The binder, a nanobody, covered a surface of a DUF1876 domain-containing protein made up of strands, a neighbouring helical region and the loops adjoining it. All structures and binding outcomes described here were computed, and none was measured experimentally.

Target sequence: MQEKRWHVEVHIDEDDDGRTRATARLQTADDTRVSGTGVARLHPGDSDVPEIGDEIAASRALSDLAHNLLECAAGDIEALTRKPVRLDH

Starting nanobody: QVQLQESGGGLVQAGGSLRLSCAASGSTFNIIAMGWYRQAPGKEREFVAAISIFGITKYADSVKGRFTISRDNAKNTVYLQMNSLKPEDTAVYYCAVLRVGGGRRIYWGQGTQVTVSS

Backbone model:
């Protein structure tokens, strides 16, 4: 039987501006490190239900993680072989 | 953002070997590919080698069989083992990494000089 088991951790923070930020991180046993982020903003009427921001931010972080993981599977080594030479600061 | 620190360059006689290293720090999740370019005086920067997060490699024809690229995902570090060096390999070697998430972005190192004397 060939099973693999991955764990994703979702960290959820609120900042001083009432925004909820979530980071979803996948780290495999081979130290593959992929993450996604999501943000939700609480409106004044939502201040009594903080869990809505958590759910929205976490959902967005997990969606972003899935997209970034798909980018890894696309074999993006070719992007390095074709990129023009440019220095970022 | 991502900062790159290259090391391992220097002066070596033809036929010798060098090992380049490049460590990435900062926002190091989502580094899906790492690699090396080089630029000799008066020439355009050219691709040397790249390695994906899953270990798939590609080499320029001019270095196949002499250079070996590898990476350590735990340390976010890419290595270039350069054997059987020739004067034509003399160049500044630049580390490059591709990061995804919020868009695709390539980060470049400042370069390390490799000089191969005849």
């Amino acid at each position: 039987m060939q099973e693999k088991r991955w764990h994703v951790e979702v960290h959820i923070d609120e900042d001083d501006d009432g925004r909820t930020r979530a980071t979803a991180r996948l780290q495999t046993a081979d130290d593959t490190r992929v993450s996604g982020t999501g943000v939700a903003r609480l409106h004044p009427g939502d201040s009594d239900v903080p869990e809505i921001g958590d759910e929205i931010a976490a959902s967005r972080a997990l969606s972003d993680l899935a997209h970034n993981l798909l980018e890894c599977a696309a074999g993006d080594i070719e992007a390095l072989t074709r990129k023009p030479v440019r220095l970022d600061h | 953002q991502v900062q790159l620190q290259e090391s391992g360059g220097g002066l070596v006689q033809a036929g010798g070997s060098l090992r380049l290293s490049c460590a990435a720090s900062g926002s190091t999740f989502n580094i899906i590919a790492m690699g090396w370019y080089r630029q000799a005086p008066g020439k355009e920067r050219e691709f040397v080698a790249a390695i994906s997060i899953f270990g798939i490699t590609k080499y320029a024809d001019s270095v196949k069989g002499r250079f070996t690229i590898s990476r350590d995902n735990a340390k976010n570090t890419v290595y270039l083992q350069m054997n059987s060096l020739k004067p034509e390999d003399t160049a500044v070697y630049y580390c490059a990494v591709l990061r995804v998430g919020g868009g695709r972005r390539i980060y470049w190192g400042q370069g390390t000089q490799v000089t191969v004397s005849s």

Residues are numbered sequentially along each chain, not by an antibody scheme. Edits were made to the working design, the best nanobody up to that point.

## Design 1: N30A+M34L

In the binder's CDR1, N30 hydrogen-bonded to target R33, backbone to backbone, and to S35, while lying against V34 and N68. Binder M34 only grazed target L80. Replacing both gave a predicted loss, and the complex could not be modelled reliably. Alanine lacks asparagine's hydrogen-bonding amide, a plausible cause, although M34L may have contributed.

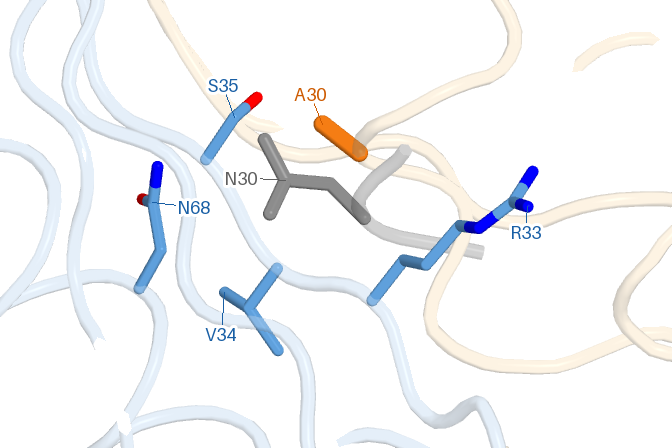
N30A beside target R33, V34, S35 and N68, with the old side chain gray, the new one orange and target residues blue. Here and below, any dashes link polar atoms that lie close in one sampled model; only those that persist from model to model count as bonds in the text.

## Design 2: A33P+R105V

A33 in CDR1 rested against target I77 and L80, and R105 in CDR3 formed a salt bridge with target D88. The variant was a far poorer predicted binder, with no dependable placement on the target. Proline may have strained the backbone and valine could not keep the salt bridge, but their effects were not separated.

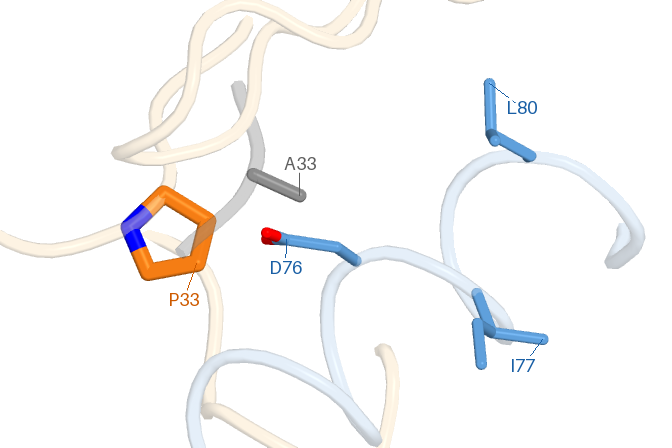
A33P with target D76, I77 and L80.

## Design 3: I56V

I56 in CDR2 made only glancing contact with target I77. Shortening it left predicted binding essentially unchanged, and the edit was not kept. Valine brushed I77 in the same way, while binder R45 gained contact with target L87. The missing methyl group probably mattered little at so peripheral a site.

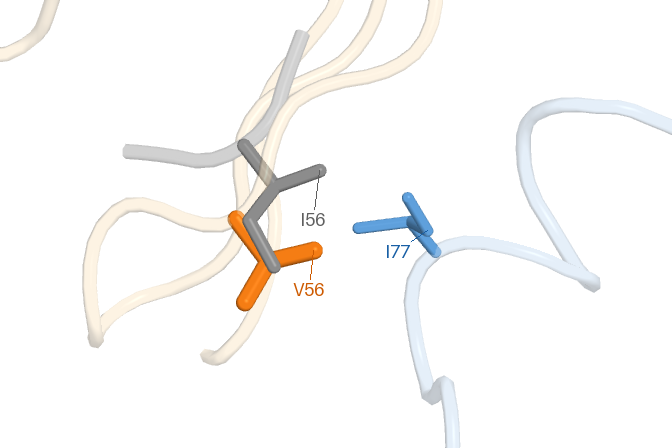
I56V with target I77.

## Design 4: F29L+I106P

F29 in CDR1 lay across target strand residues R25, R33, V34 and S35, and I106 in CDR3 met target L80. A large predicted loss followed, leaving the binding geometry uncertain. Either removing the flat ring or constraining CDR3 with proline could have been responsible.

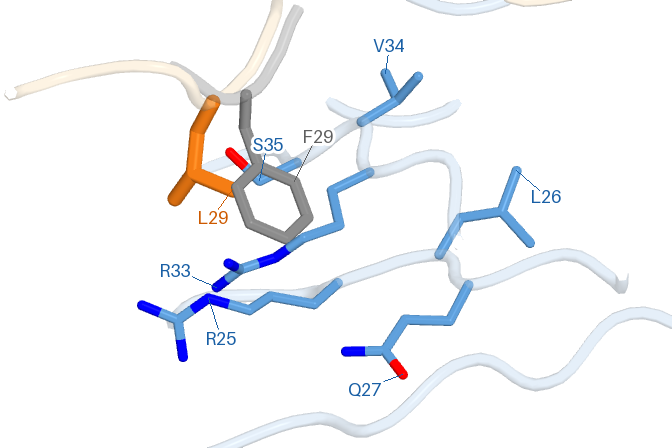
F29L with target R25 to Q27 and R33 to S35.

## Design 5: F54W+R104L

F54 in CDR2 touched target C72, while R104 in CDR3 formed salt bridges with target E71 and D76. This pair made a poorer predicted binder, whose contacts could not be assigned. Tryptophan may have been too bulky, or leucine may have left the acidic patch without a partner.

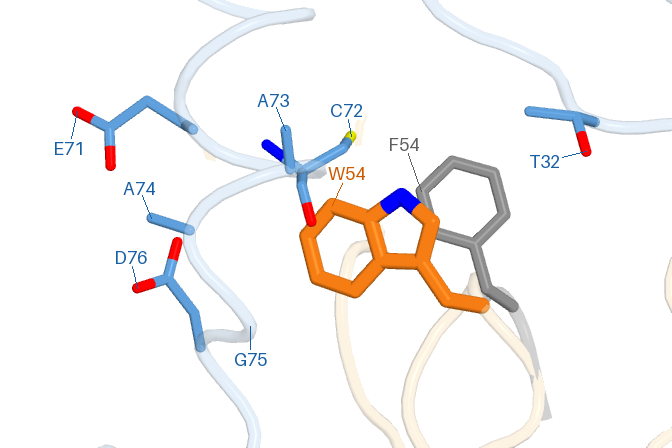
F54W laid onto the working design's pose, near target T32 and E71 to D76.

## Design 6: N30P

Binder N30, hydrogen-bonded to target R33 and S35, was replaced alone. The predicted loss was large, and no trustworthy complex emerged. Proline has neither a backbone NH nor a side-chain amide, so it probably disrupted the pairing with the target strand.

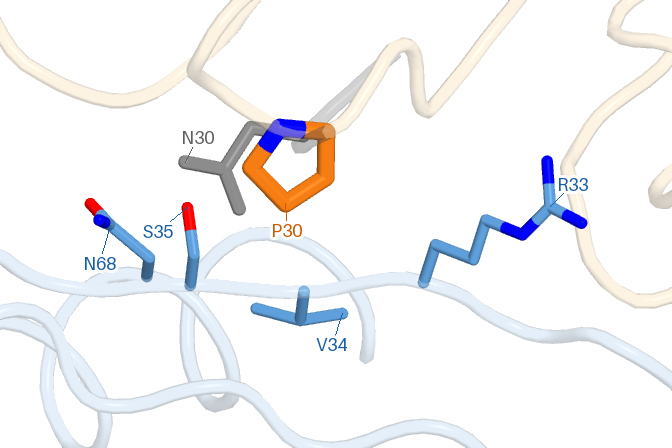
N30P laid onto the working design's pose, near target R33, V34, S35 and N68.

## Design 7: F29L+G101H

Binder F29 covered the target strands, whereas G101 in CDR3 scarcely reached target N68. Editing both produced a far poorer predicted binder that could not be placed with confidence. The shared edit with design 4 cast suspicion on F29L, though histidine could also have disturbed a turn that needed glycine.

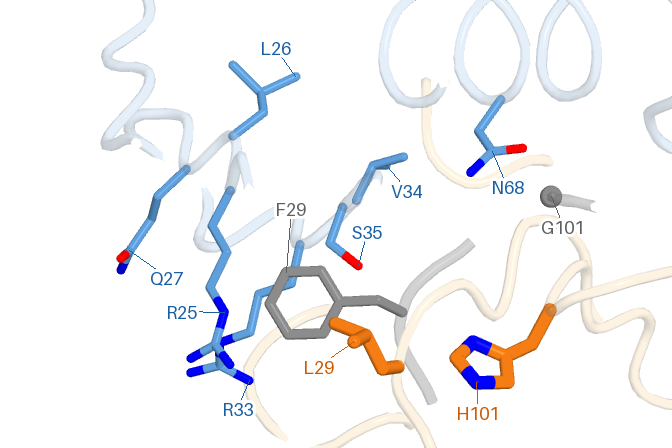
F29L+G101H with target R25 to Q27, R33 to S35 and N68.

## Design 8: A33G

This edit removed the methyl group of binder A33, which sat against target I77 and L80. It brought a predicted gain and replaced the starting sequence as the working design. Glycine only skimmed those residues, so its contacts did not explain the gain. Extra room or backbone freedom may have helped neighbouring residues settle.

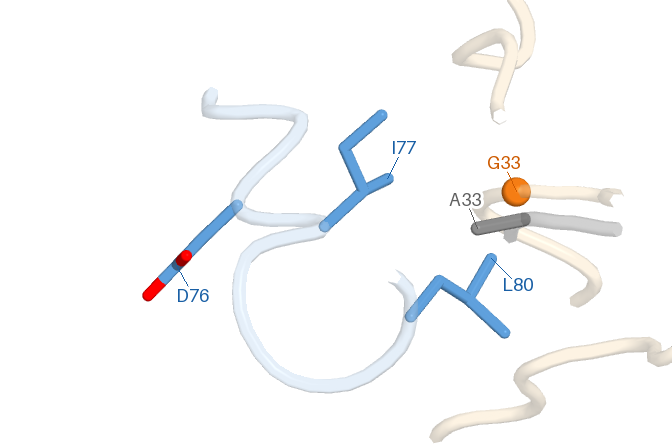
A33G with target D76, I77 and L80.

## Design 9: F29L

Binder F29, spanning target R25 and R33 to S35, was now edited without a second change. The result was a large predicted loss and an unreliable model of the complex. F29L was therefore damaging by itself, probably because branched leucine cannot cover the strands as an aromatic ring does.

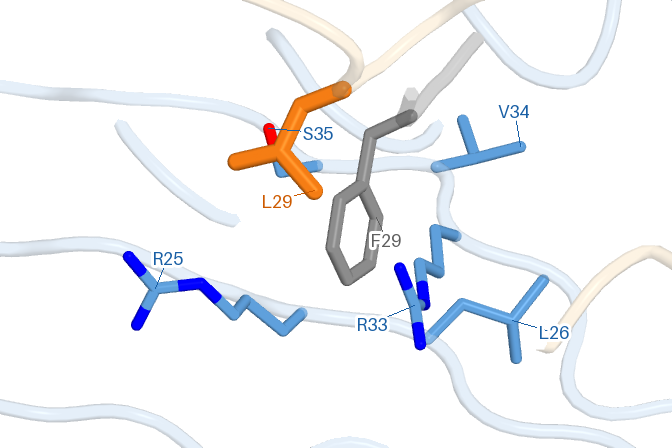
F29L with target R25, L26 and R33 to S35.

## Design 10: F54Q

In the working design, binder F54 leaned on target C72 and A73. Glutamine made a better predicted binder and was carried forward with A33G. It hydrogen-bonded to the backbone of C72, suggesting that this helical site suited a neutral polar group more than a large hydrophobic ring.

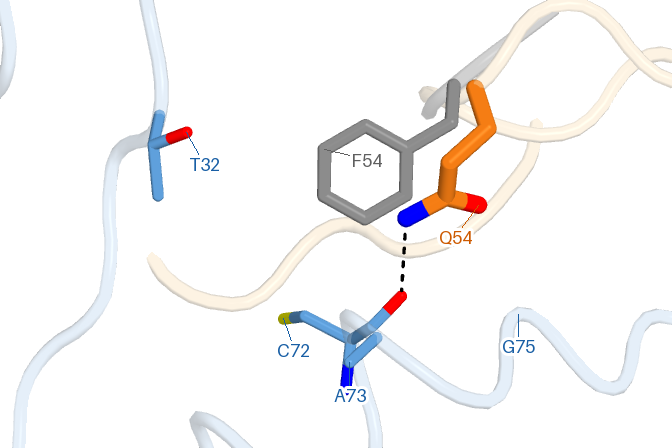
F54Q with target T32, C72, A73 and G75.

## Design 11: T57R

T57 in CDR2 had no persistent contact with the target. Predicted binding stayed about level, and the edit was dropped. Arginine found no steady partner either, which probably explained the indifference. New contacts elsewhere, binder E44 with target K83 and binder V100 with target N68, brought no evident benefit.

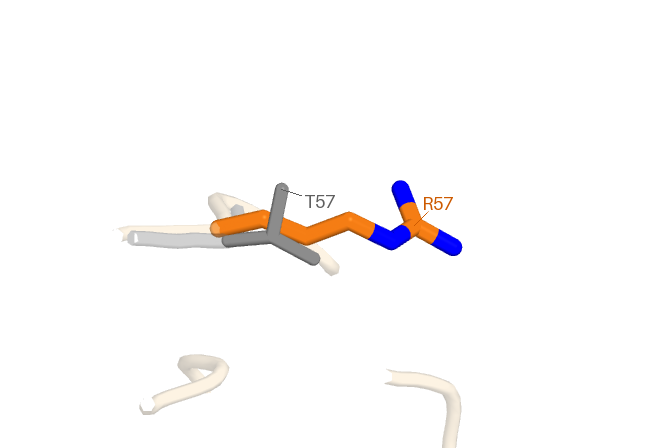
T57R, with no target residue close enough to be drawn.

## Design 12: S52F+Q54E

In CDR2, S52 sat against target I77 and Q54 bonded to the backbone of target C72. Together the edits caused a large predicted loss, with no clear binding arrangement. Phenylalanine may have crowded I77, or glutamate, which normally cannot donate a hydrogen bond, may have lost the link to C72.

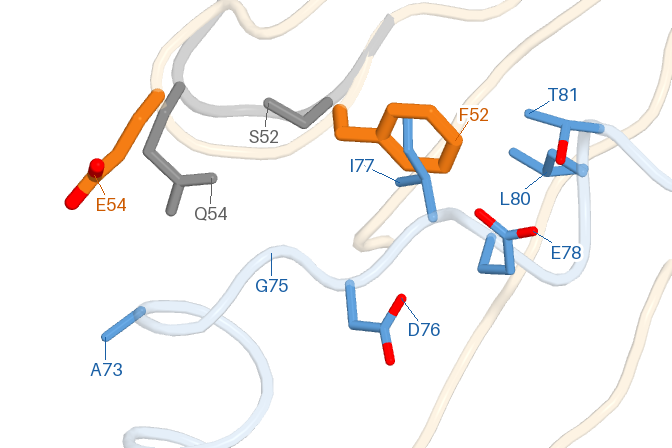
S52F+Q54E laid onto the working design's pose, near target A73, G75 to E78, L80 and T81.

## Design 13: N30D

Binder N30, still bonded to target R33 and S35, was exchanged for its acidic counterpart. This gave a far poorer predicted binder, and its contacts remained unresolved. Because aspartate nearly matches asparagine in shape, the likely cause was the added charge or the missing side-chain hydrogen-bond donor.

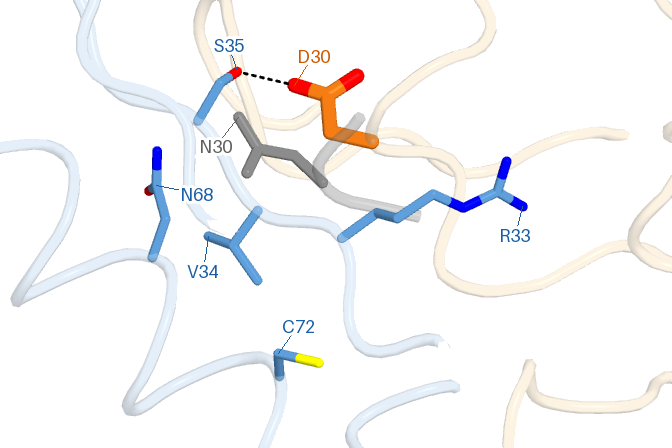
N30D with target R33 to S35, N68 and C72.

## Design 14: F29W+Q54H

Binder F29 lay over target R25 and R33 to S35, and binder Q54 bonded to target C72. The pair yielded a predicted gain, and both edits entered the working design. W29 kept the strand contacts and reached target Q27, while H54 gave up the hydrogen bond and lightly touched target C72, A73 and G75. A broader aromatic side chain may have covered the strands better, but neither edit was tested alone.

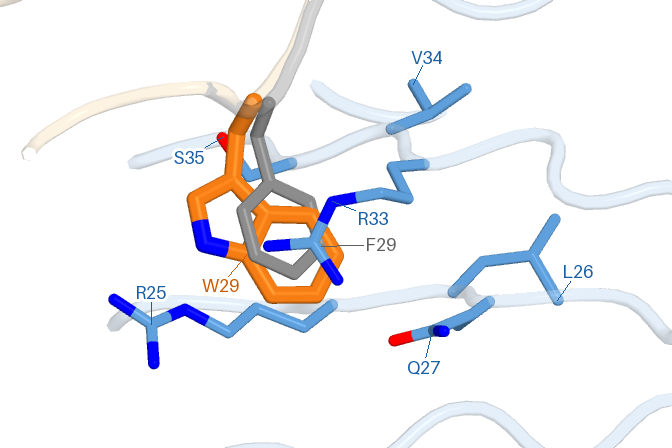
F29W with target R25 to Q27 and R33 to S35.

## Design 15: R104K

Binder R104 now formed a salt bridge with target E71 and a hydrogen bond to the backbone of target D76. Lysine made no appreciable difference to predicted binding and was not adopted. It kept the backbone bond and moved the salt bridge to D76, while binder L98 gained contact with target I77. Either positive side chain appeared to serve this acidic patch.

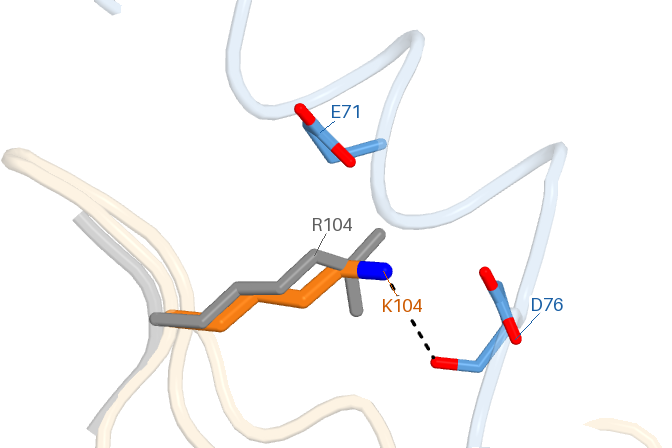
R104K with target E71 and D76.

## Design 16: W29Y

Binder W29 contacted target R25, Q27 and R33 to S35. The tyrosine variant was a comparable predicted binder, so tryptophan stayed. Y29 retained all those contacts except Q27, implying that an aromatic face mattered more than reaching that residue.

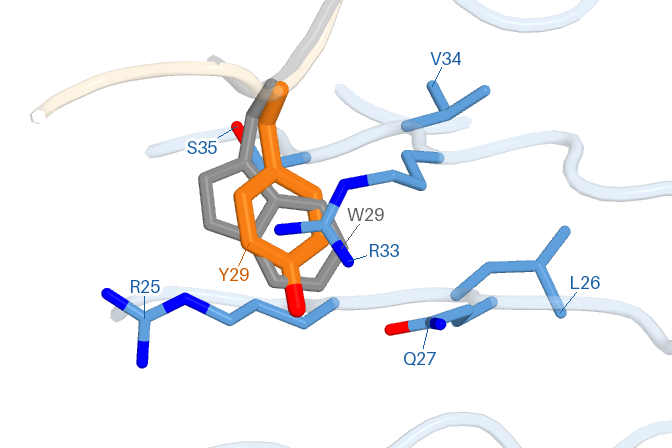
W29Y with target R25 to Q27 and R33 to S35.

## Design 17: N30L+K58S

Binder N30 bonded to target R33 and S35 and touched N68, while K58 in CDR2 rested on target T81. The outcome was a predicted loss, and the working design stood. L30 kept the backbone bond to R33 and met V34 and N68, but the bonds to S35 disappeared, and S58 hardly reached T81. Elsewhere, binder T28 lost its hydrogen bond to target R33, binder W29 traded target Q27 for L26, and binder L98 met target I77. Losing the S35 bonds was a plausible cause, though K58S may have shared in the effect.

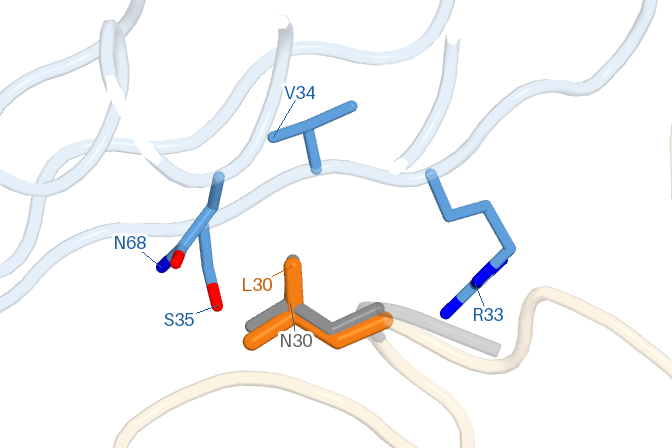
N30L with target R33, V34, S35 and N68.

## The final design and its interface

The best overall was design 14, which carried F29W+A33G+F54H relative to the start. It was a far better predicted binder than the starting nanobody, with a confidently modelled interface.

Final sequence: QVQLQESGGGLVQAGGSLRLSCAASGSTWNIIGMGWYRQAPGKEREFVAAISIHGITKYADSVKGRFTISRDNAKNTVYLQMNSLKPEDTAVYYCAVLRVGGGRRIYWGQGTQVTVSS

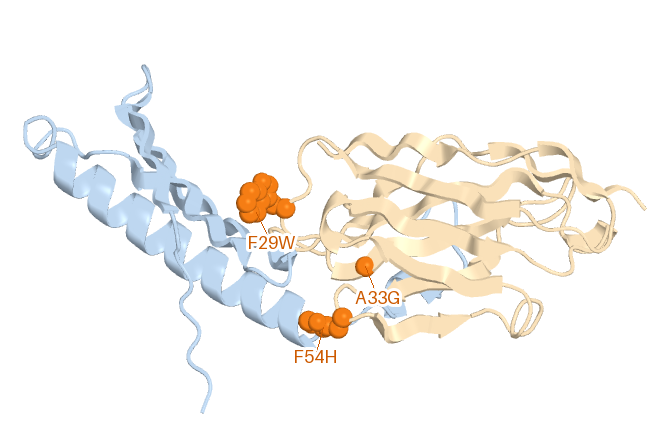
The whole final complex, with the target pale blue, the binder pale orange and side chains that differ from the start as orange spheres.

At the target strands, the predictions favored an aromatic residue at binder position 29, with tryptophan and tyrosine about equal, and asparagine at 30 to bond with target S35. Along the helical region, they favored glycine at binder position 33, a neutral polar residue at 54 (glutamine, or histidine alongside W29) and a positive charge at 104, facing target E71 and D76. Binder Y37, F47, A50, L98 and I106 formed a largely hydrophobic surround for target L80, although none was edited alone.

The clearest edits to avoid were leucine at binder position 29 and proline or aspartate at 30. Proline at 33 or 106, alanine or leucine at 30, phenylalanine at 52, tryptophan or glutamate at 54 and leucine at 104 were also suspect, but their predicted losses came only in paired edits.